# Substitutions in a minibinder against a Dekkera bruxellensis rhodanese domain-containing protein

The target was a rhodanese domain-containing protein from Dekkera bruxellensis.

Target sequence: MAFTVADLKYIEPSVLREWILKRDEKFPFLIIDVRDSDYVGGHIKGSKNIPSAQVKHELPNIYDTLKEINCKSIVFHCTLSQQRGPSSAMMLLRYLNAVIESSKSSSDEIKFAKSINVYVLRGGFARWQNIYGGDEELTEDYDKKFWTNEF

Starting binder sequence: QPPLTPAQRRLVPRLYSPYIRTQQRAEERFRRDYRRQHGGASDDEIDRVFHALMADVERAFVAEVARRLQ

Predicted complex (target, then binder):
């Protein structure tokens, strides 16, 4: 198997901020927010919500998107990145192993699958919003009252 | 998935806020204690171990929130 749990990487909010602020179309990345009922109070700019219960079913679509835009960097997160984010990221790593090990995969596809870096955003959206929630270049639909319980 | 009602939107933060605080403090304590016991451990190693330990906690909490939202 090409990937193991040791290949799961964690990315700091400050690093992902730099990716967002300095994005170049030639070096794309994806952000997958796997929050479920807790998908409230804002989200990271440009992220796509795929509730964690749906991630396994969506893996082929995620992989096809990575191929279509030649994207080698993908970030998963949930609210805390303690369980759902890491588990979803591991599902993609296992999917990539299936591509690498398939007799039907071309050498170019195997090379592409091996080149993908799978990250988890350390601290999840809870830490992200605490630092960057108020920055509209980094966070969309931010609701400060949700995070401070000021209803 | 249907959008949350106004009552549900008020309930979600009341359920999640204490959980978020508790789990952030638990993670900080675990990271500190793990480093003390395993000198040289990377943050990524610590995160992977903590994720394995917390698998059932978040699952149970998310299920409870879903029940409360019904």
């Amino acid at each position: 198997m090409a990937f193991t749990v040791a290949d799961l990487k964690y990315i700091e909010p400050s690093v992902l901020r730099e990716w967002i602020l300095k994005r170049d179309e030639k070096f794309p990345f994806l952000i997958i927010d796997v929050r479920d009922s807790d998908y409230v109070g804002g989200h990271i700019k440009g992220s796509k919500n795929i509730p964690s219960a749906q991630v396994k079913h969506e893996l082929p679509n995620i992989y096809d998107t990575l191929k279509e835009i030649n994207c080698k960097s993908i970030v998963f997160h949930c609210t805390l990145s303690q369980q759902r984010g890491p588990s979803s990221a591991m599902m993609l790593l296992r999917y990539l192993n299936a591509v690498i090990e398939s007799s039907k995969s071309s050498s170019d596809e195997i090379k592409f699958a091996k080149s993908i870096n799978v990250y988890v955003l350390r601290g999840g959206f809870a830490r992200w919003q605490n630092i960057y929630g108020g920055d509209e270049e980094l966070t969309e639909d931010y609701d400060k009252k949700f995070w401070t319980n000021e209803f | 998935q249907p959008p949350l009602t106004p009552a549900q939107r008020r309930l979600v933060p009341r359920l999640y806020s204490p959980y978020i605080r508790t789990q952030q403090r638990a993670e900080e304590r675990f990271r500190r204690d793990y480093r003390r016991q395993h000198g040289g451990a990377s943050d990524d190693e610590i995160d992977r171990v903590f994720h394995a330990l917390m698998a059932d906690v978040e699952r149970a909490f998310v299920a409870e929130v879903a029940r409360r939202l019904q």

All structures and outcomes reported here were predicted by computation, and none was measured experimentally.

(1) The first mutant had alanine in place of Arg48 in binder helix 2. The arginine lay against target Val5 and hydrogen-bonded to the backbone of target Leu8. Predicted affinity decreased sharply, and the starting design remained the incumbent. No reliable binding mode emerged, probably because a methyl group can neither reach as far as arginine nor donate its hydrogen bond.

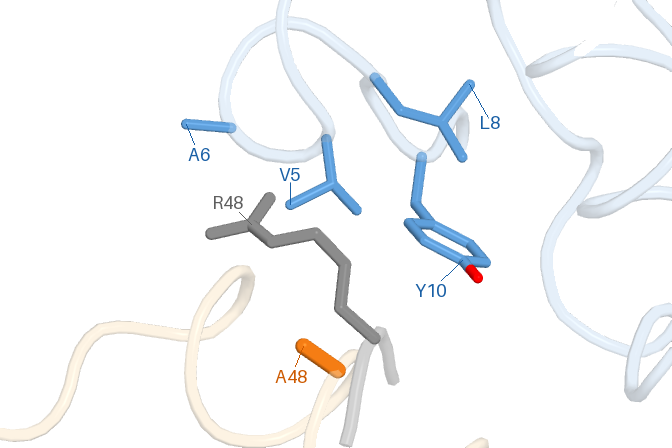
Alanine (orange) in place of binder Arg48 (gray), with target Val5, Ala6, Leu8 and Tyr10 in blue. Throughout, dashed lines are the polar contacts of just the one model drawn; the text follows the consensus of the predictions, so the two can differ.

(2) Alanine in place of Arg48 was combined with aspartate in place of His51, a helix 2 residue that touched target Gln83 and Pro86 and hydrogen-bonded to target Ser87. This mutant was expected to be a far weaker binder. Its placement was uncertain, and because the alanine was already damaging alone, the aspartate's effect could not be judged.

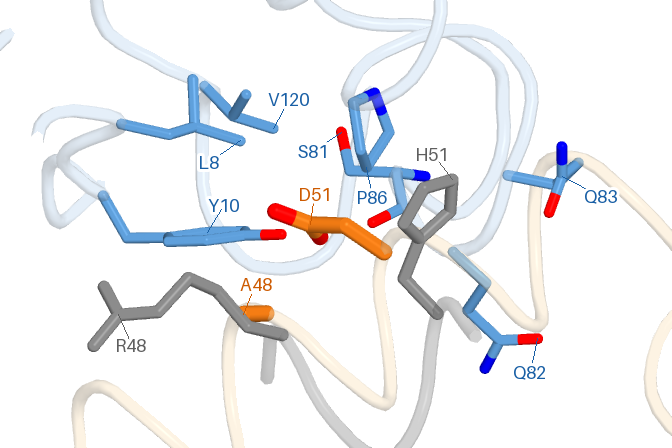
Aspartate in place of His51 and alanine in place of Arg48, overlaid on the incumbent's pose, with target Leu8, Tyr10, Gln83 and Pro86.

(3) Phenylalanine was put in place of both Ile20 in helix 1 and Asp44 in helix 2. The isoleucine contacted target Thr79, Leu80 and Trp147, while the aspartate hydrogen-bonded to the backbone of target Tyr10 and formed a salt bridge with target Arg122. A large decrease in predicted affinity followed, with no well-defined complex. Lost polar bonds or crowding by either ring could have been responsible.

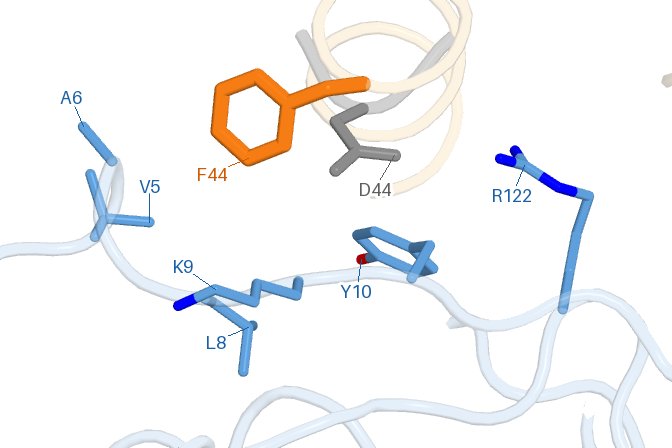
Phenylalanine in place of Asp44, with target Leu8, Lys9, Tyr10 and Arg122.

(4) This mutant carried histidine in place of Phe50 in helix 2 and leucine in place of Glu58 in helix 3. The phenylalanine rested on target Gln82, and the glutamate bonded to the backbone of target Gln83 and paired with target Arg84. Predicted affinity decreased greatly. The binder could not be placed reliably; losing the salt bridge was a plausible cause, although the substitutions were not separated.

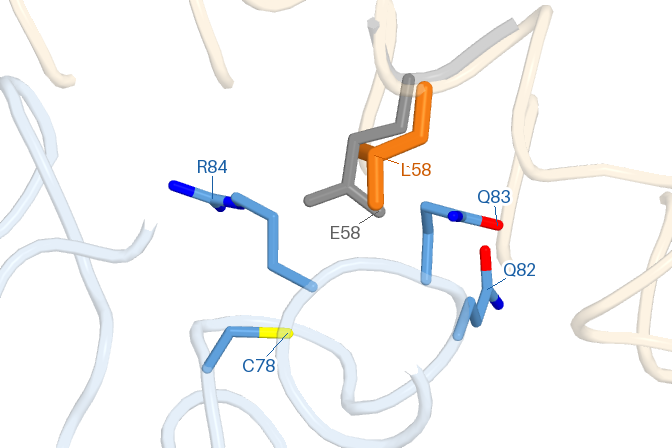
Leucine in place of Glu58, overlaid on the incumbent's pose, with target Cys78, Gln82, Gln83 and Arg84.

(5) Asparagine in place of His51 came with threonine in place of Met54. The histidine met target Gln83, Pro86 and Ser87, and the loop methionine grazed target Gln83. Predicted affinity was essentially unchanged, so the incumbent was kept. Binder Asn51 hydrogen-bonded to target Tyr10 and touched target Gln82, which the threonine also brushed. These contacts, and a new bond from binder Glu58 to the backbone of target Arg84, may have offset those lost.

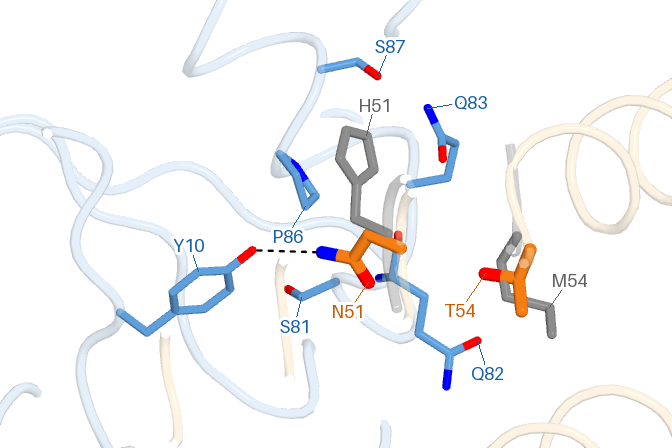
Asparagine in place of His51 and threonine in place of Met54, with target Tyr10, Gln82, Gln83 and Ser87.

(6) Helix 1 received valine in place of Tyr19, which leaned on target Leu80, and aspartate in place of Glu27, which hydrogen-bonded to target Gln82. The result was expected to be a much weaker binder and had no dependable pose. Both new side chains are shorter and less favorable in a helix, so either reach or helix stability may have suffered.

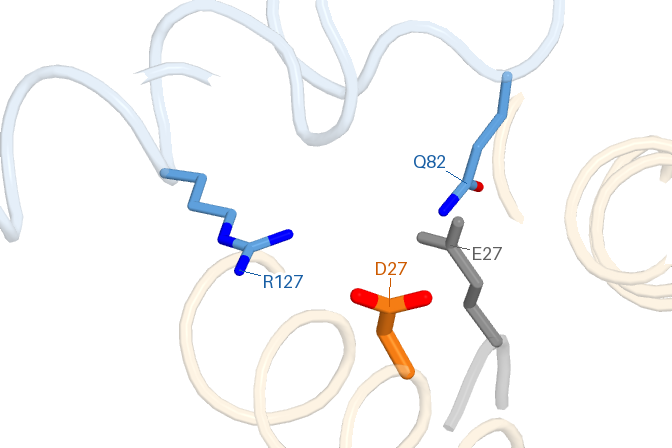
Aspartate in place of Glu27, with target Gln82 and Arg127.

(7) The sole substitution was phenylalanine in place of His51, whose ring lay against target Gln83 and Pro86 and bonded to target Ser87. Predicted affinity increased, and the mutant became the incumbent. The phenylalanine gave up the hydrogen bond but packed against all three residues, while binder Glu58 gained backbone hydrogen bonds with target Gln83 and Arg84. A larger, nonpolar ring probably filled this site better and cost less to remove from water.

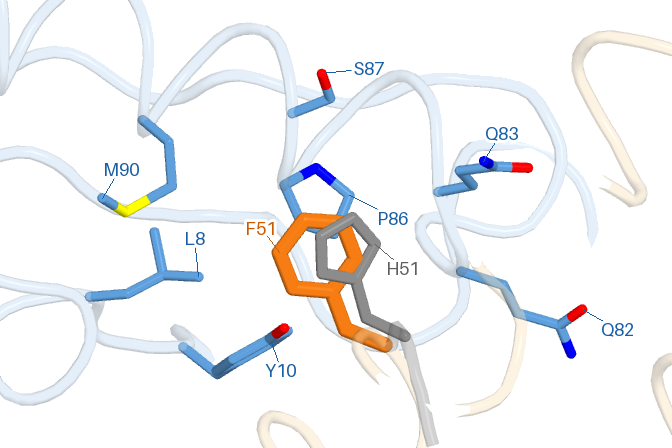
Phenylalanine in place of His51, with target Leu8, Gln83, Pro86, Ser87 and Met90.

(8) Lysine was introduced in place of Arg9, a helix 1 residue without a persistent target contact. The mutant was expected to bind about as well as the incumbent and was not adopted. The lysine found no lasting partner either, as might be anticipated for an exchange that preserved charge outside the main interface.

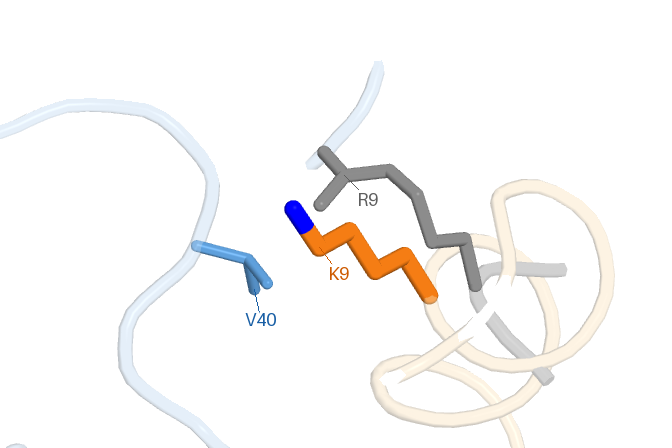
Lysine in place of Arg9, with target Val40.

(9) Lysine in place of the unengaged Arg9 was paired with phenylalanine in place of Tyr19, which contacted target Leu80. Predicted affinity decreased. The new ring still met that leucine, binder Phe51 reached target Val5, and binder Glu58 came near the like-charged target Asp38. Since the lysine was neutral alone, the missing tyrosine hydroxyl was the likelier cause, though the contacts showed no role for it.

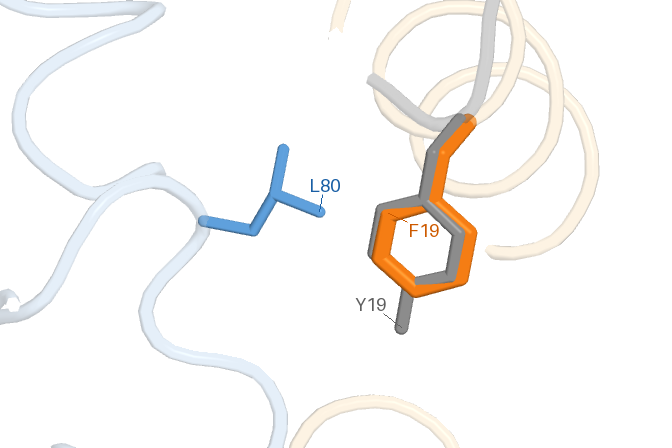
Phenylalanine in place of Tyr19, with target Leu80.

(10) This mutant had lysine in place of Tyr16 in helix 1 and proline in place of Phe51. The tyrosine hydrogen-bonded to target Ser37 and touched target Asp38, and the phenylalanine covered target Gln83, Pro86 and Ser87. It was expected to be a far weaker binder. No convincing complex formed; proline may have disrupted helix 2, but the loss of either aromatic ring could also have mattered.

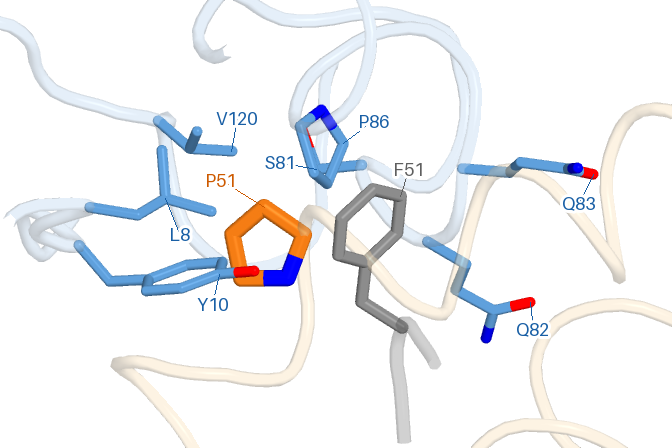
Proline in place of Phe51, overlaid on the incumbent's pose, with target Tyr10, Gln82, Gln83 and Pro86.

(11) Arginine in place of Pro13 in helix 1 accompanied leucine in place of Val65 in helix 3. The proline sat against target Phe146 and Phe151, and the valine only skimmed target Ser37. Predicted affinity held level, and the incumbent stood. The arginine kept both aromatic partners, the leucine reached target Asp38, and binder Ile20 touched target Trp147. Arginine's aliphatic stem apparently replaced the proline's packing without net benefit.

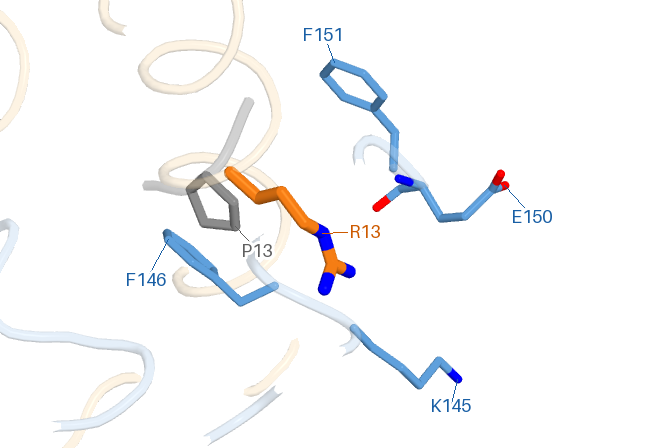
Arginine in place of Pro13, with target Lys145, Phe146, Glu150 and Phe151.

(12) Helix 1 was given glycine in place of Pro13, the neighbor of target Phe146 and Phe151, and glutamate in place of Gln37, which had no regular partner. Predicted affinity increased greatly, making this mutant the incumbent. The glycine only brushed target Phe146 and Glu150, but binder Ser17 bonded to the backbone of target Glu150 and joined binder Ile20 against target Phe151. Removing the side chain may have let the target's C-terminal end settle closer, although a contribution from the glutamate could not be excluded.

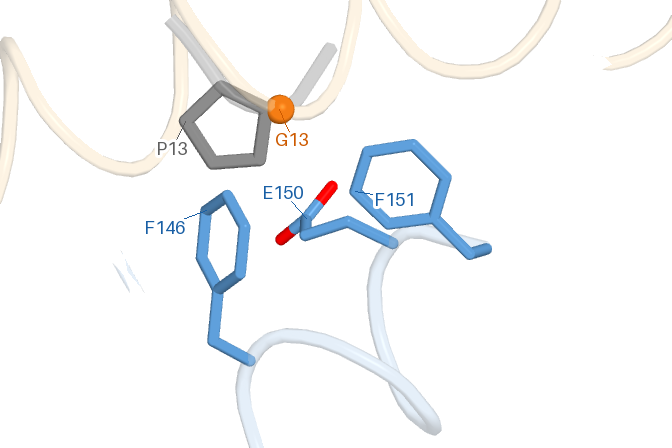
Glycine in place of Pro13, with target Phe146, Glu150 and Phe151.

(13) Asparagine in place of Tyr19 was tested with tyrosine in place of Phe51. In the incumbent, Tyr19 lightly touched target Leu80, and the phenylalanine contacted target Gln83, Pro86, Ser87 and Met90. Predicted affinity decreased steeply, and the binding mode was unresolved. An added hydroxyl may have fitted poorly at binder position 51, but losing the ring at position 19 was also a credible cause.

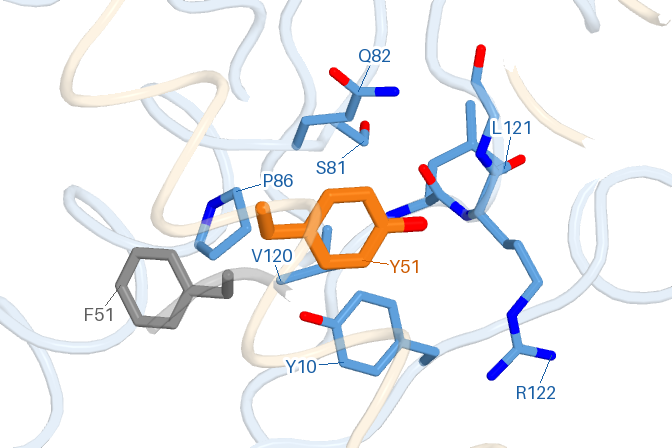
Tyrosine in place of Phe51, overlaid on the incumbent's pose, with target Tyr10, Gln82, Pro86 and Val120.

(14) Adjacent helix 1 positions took methionine in place of Ile20 and isoleucine in place of Arg21. Binder Ile20 engaged target Thr79, Leu80 and Phe151, and the arginine just reached the last of these. The mutant was expected to be a weaker binder. The methionine kept those partners and added target Ala126 and Trp147, whereas binder Ile21 made no lasting contact. The contacts did not explain the decrease.

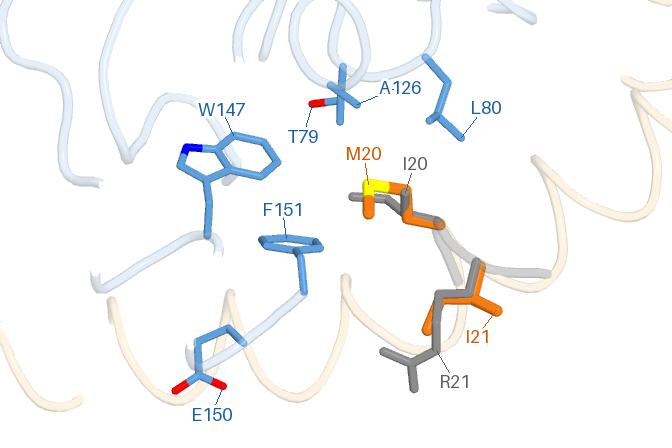
Methionine in place of Ile20 and isoleucine in place of Arg21, with target Thr79, Leu80, Ala126, Trp147 and Phe151.

(15) This mutant had methionine in place of Gln23 and leucine in place of Glu27, one turn apart in helix 1. Both original side chains hydrogen-bonded to target Gln82, and the glutamine also lay on target Leu80. It was expected to be a stronger binder and became the incumbent. The methionine retained the packing on target Leu80 and a backbone hydrogen bond with target Gln82, against which the new leucine rested. Elsewhere, binder Arg48 gained packing on target Leu8, and binder Ile20 left target Phe151. Together, the nonpolar side chains probably offered more than polar bonds that had to compete with water.

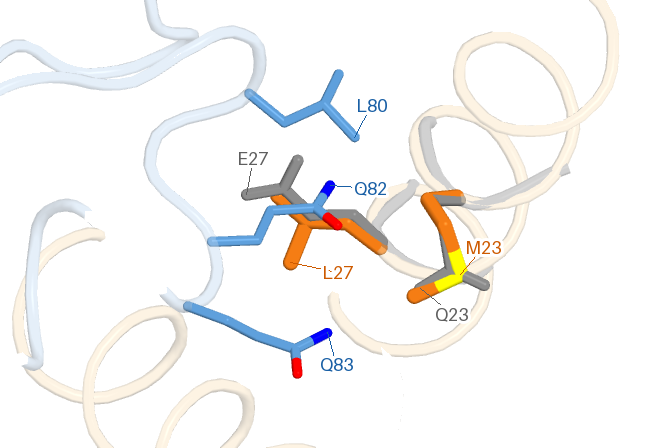
Methionine in place of Gln23 and leucine in place of Glu27, with target Leu80, Gln82 and Gln83.

(16) Isoleucine in place of Tyr19, which adjoined target Leu80, was combined with glutamate in place of Ala55, a loop residue in marginal contact with target Gln83. There was a large decrease in predicted affinity. No trustworthy pose was obtained. The result fitted a preference for tyrosine at binder position 19, although the added charge might also have contributed.

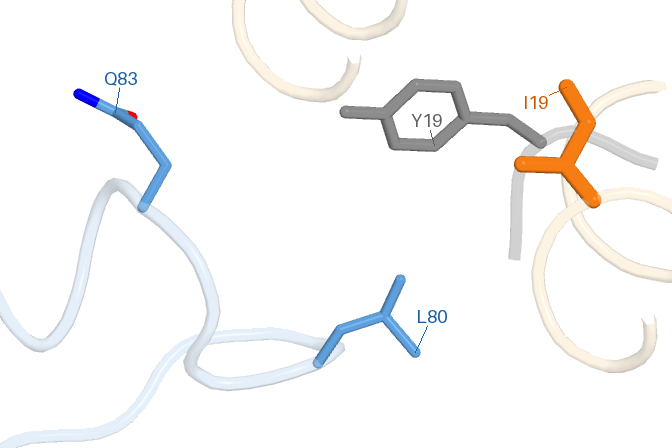
Isoleucine in place of Tyr19, with target Leu80 and Gln83.

(17) Valine was put in place of Met23, which touched target Leu80 and made a backbone hydrogen bond with target Gln82. Predicted affinity decreased sharply. The valine kept the packing but not the bond, binder Leu27 lost target Gln82, and binder Arg48 and Phe51 no longer packed against target Leu8. A short, beta-branched side chain seemed to unseat the binder where the longer glutamine and methionine had both fitted.

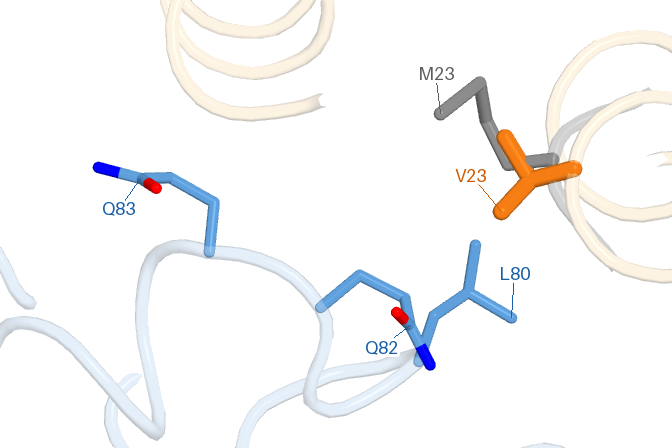
Valine in place of Met23, with target Leu80, Gln82 and Gln83.

(18) Helix 2 received alanine in place of Arg48 and aspartate in place of Phe51. The arginine spanned target Val5, Ala6 and Leu8, and the phenylalanine met target Leu8, Gln83, Pro86 and Ser87. This mutant was expected to be a much weaker binder. The alanine scarcely reached target Tyr10, while the aspartate hydrogen-bonded to it and touched target Gln82 and Pro86. Binder Met23, Gln24 and Leu27 also lost contacts, suggesting that removing the two large side chains disturbed helix 1 as well.

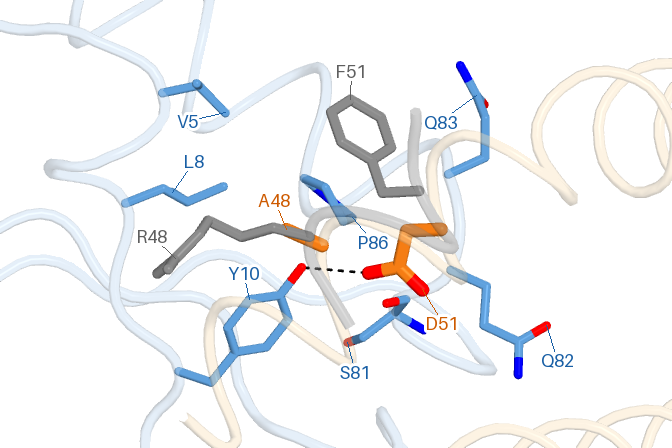
Aspartate in place of Phe51 and alanine in place of Arg48, with target Val5, Leu8, Tyr10, Gln82 and Pro86.

(19) Glutamine was introduced in place of Arg10, a helix 1 residue that grazed target Phe151. Predicted affinity stayed about the same, and the incumbent was retained. The glutamine made only a glancing contact with target Glu150, so the position was probably peripheral. Extra packing elsewhere, including binder Phe51 against target Met90, brought no evident advantage.

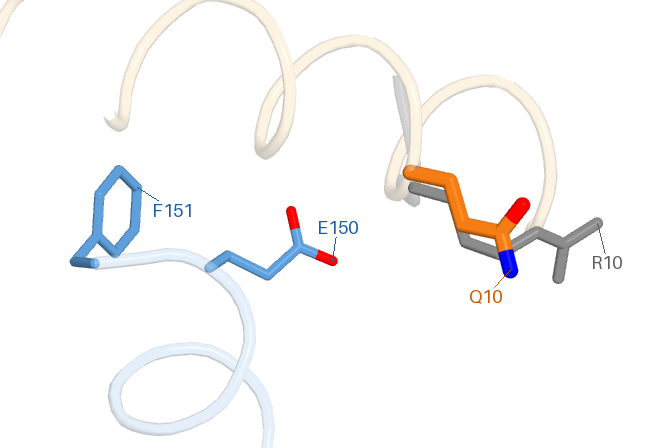
Glutamine in place of Arg10, with target Glu150 and Phe151.

The best design overall was mutant 15, which had a confidently modelled interface and was expected to be a far stronger binder than the starting design. It carried glycine in place of Pro13, methionine in place of Gln23, leucine in place of Glu27, glutamate in place of Gln37 and phenylalanine in place of His51.

Final binder sequence: QPPLTPAQRRLVGRLYSPYIRTMQRALERFRRDYRREHGGASDDEIDRVFFALMADVERAFVAEVARRLQ

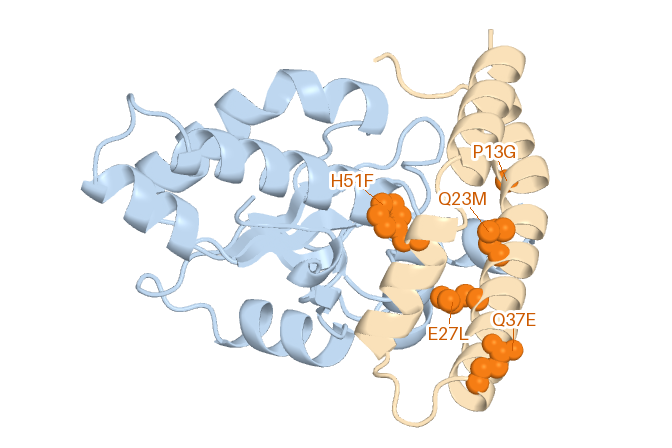
The whole final complex, with the target in pale blue, the binder in pale orange and the side chains that differ from the start as orange spheres.

The predictions favored a binder that covered the target's Thr79 to Ser87 segment with largely nonpolar side chains and also held the region around target Leu8. Single substitutions gave the clearest support to three binder residues: Arg48 for its reach to the backbone of target Leu8, Phe51 as a nonpolar ring against target Gln83, Pro86 and Ser87, and a long, flexible Met23 beside target Leu80. Paired substitutions supported binder Tyr19 and Ile20 against target Leu80, binder Leu27 against target Gln82, and binder Gly13 together with Glu37. Binder Asp44 and Asp47 kept salt bridges to target Arg122, as did binder Glu58 to target Arg84, though none was tested alone.

The predictions disfavored alanine at binder position 48 and valine at position 23. Every mutant that replaced binder Tyr19, removed the acid at position 44 or 58, or put aspartate, proline or tyrosine at position 51 also lost predicted affinity, although each carried a second substitution. Additional contacts did not by themselves signal a stronger predicted binder.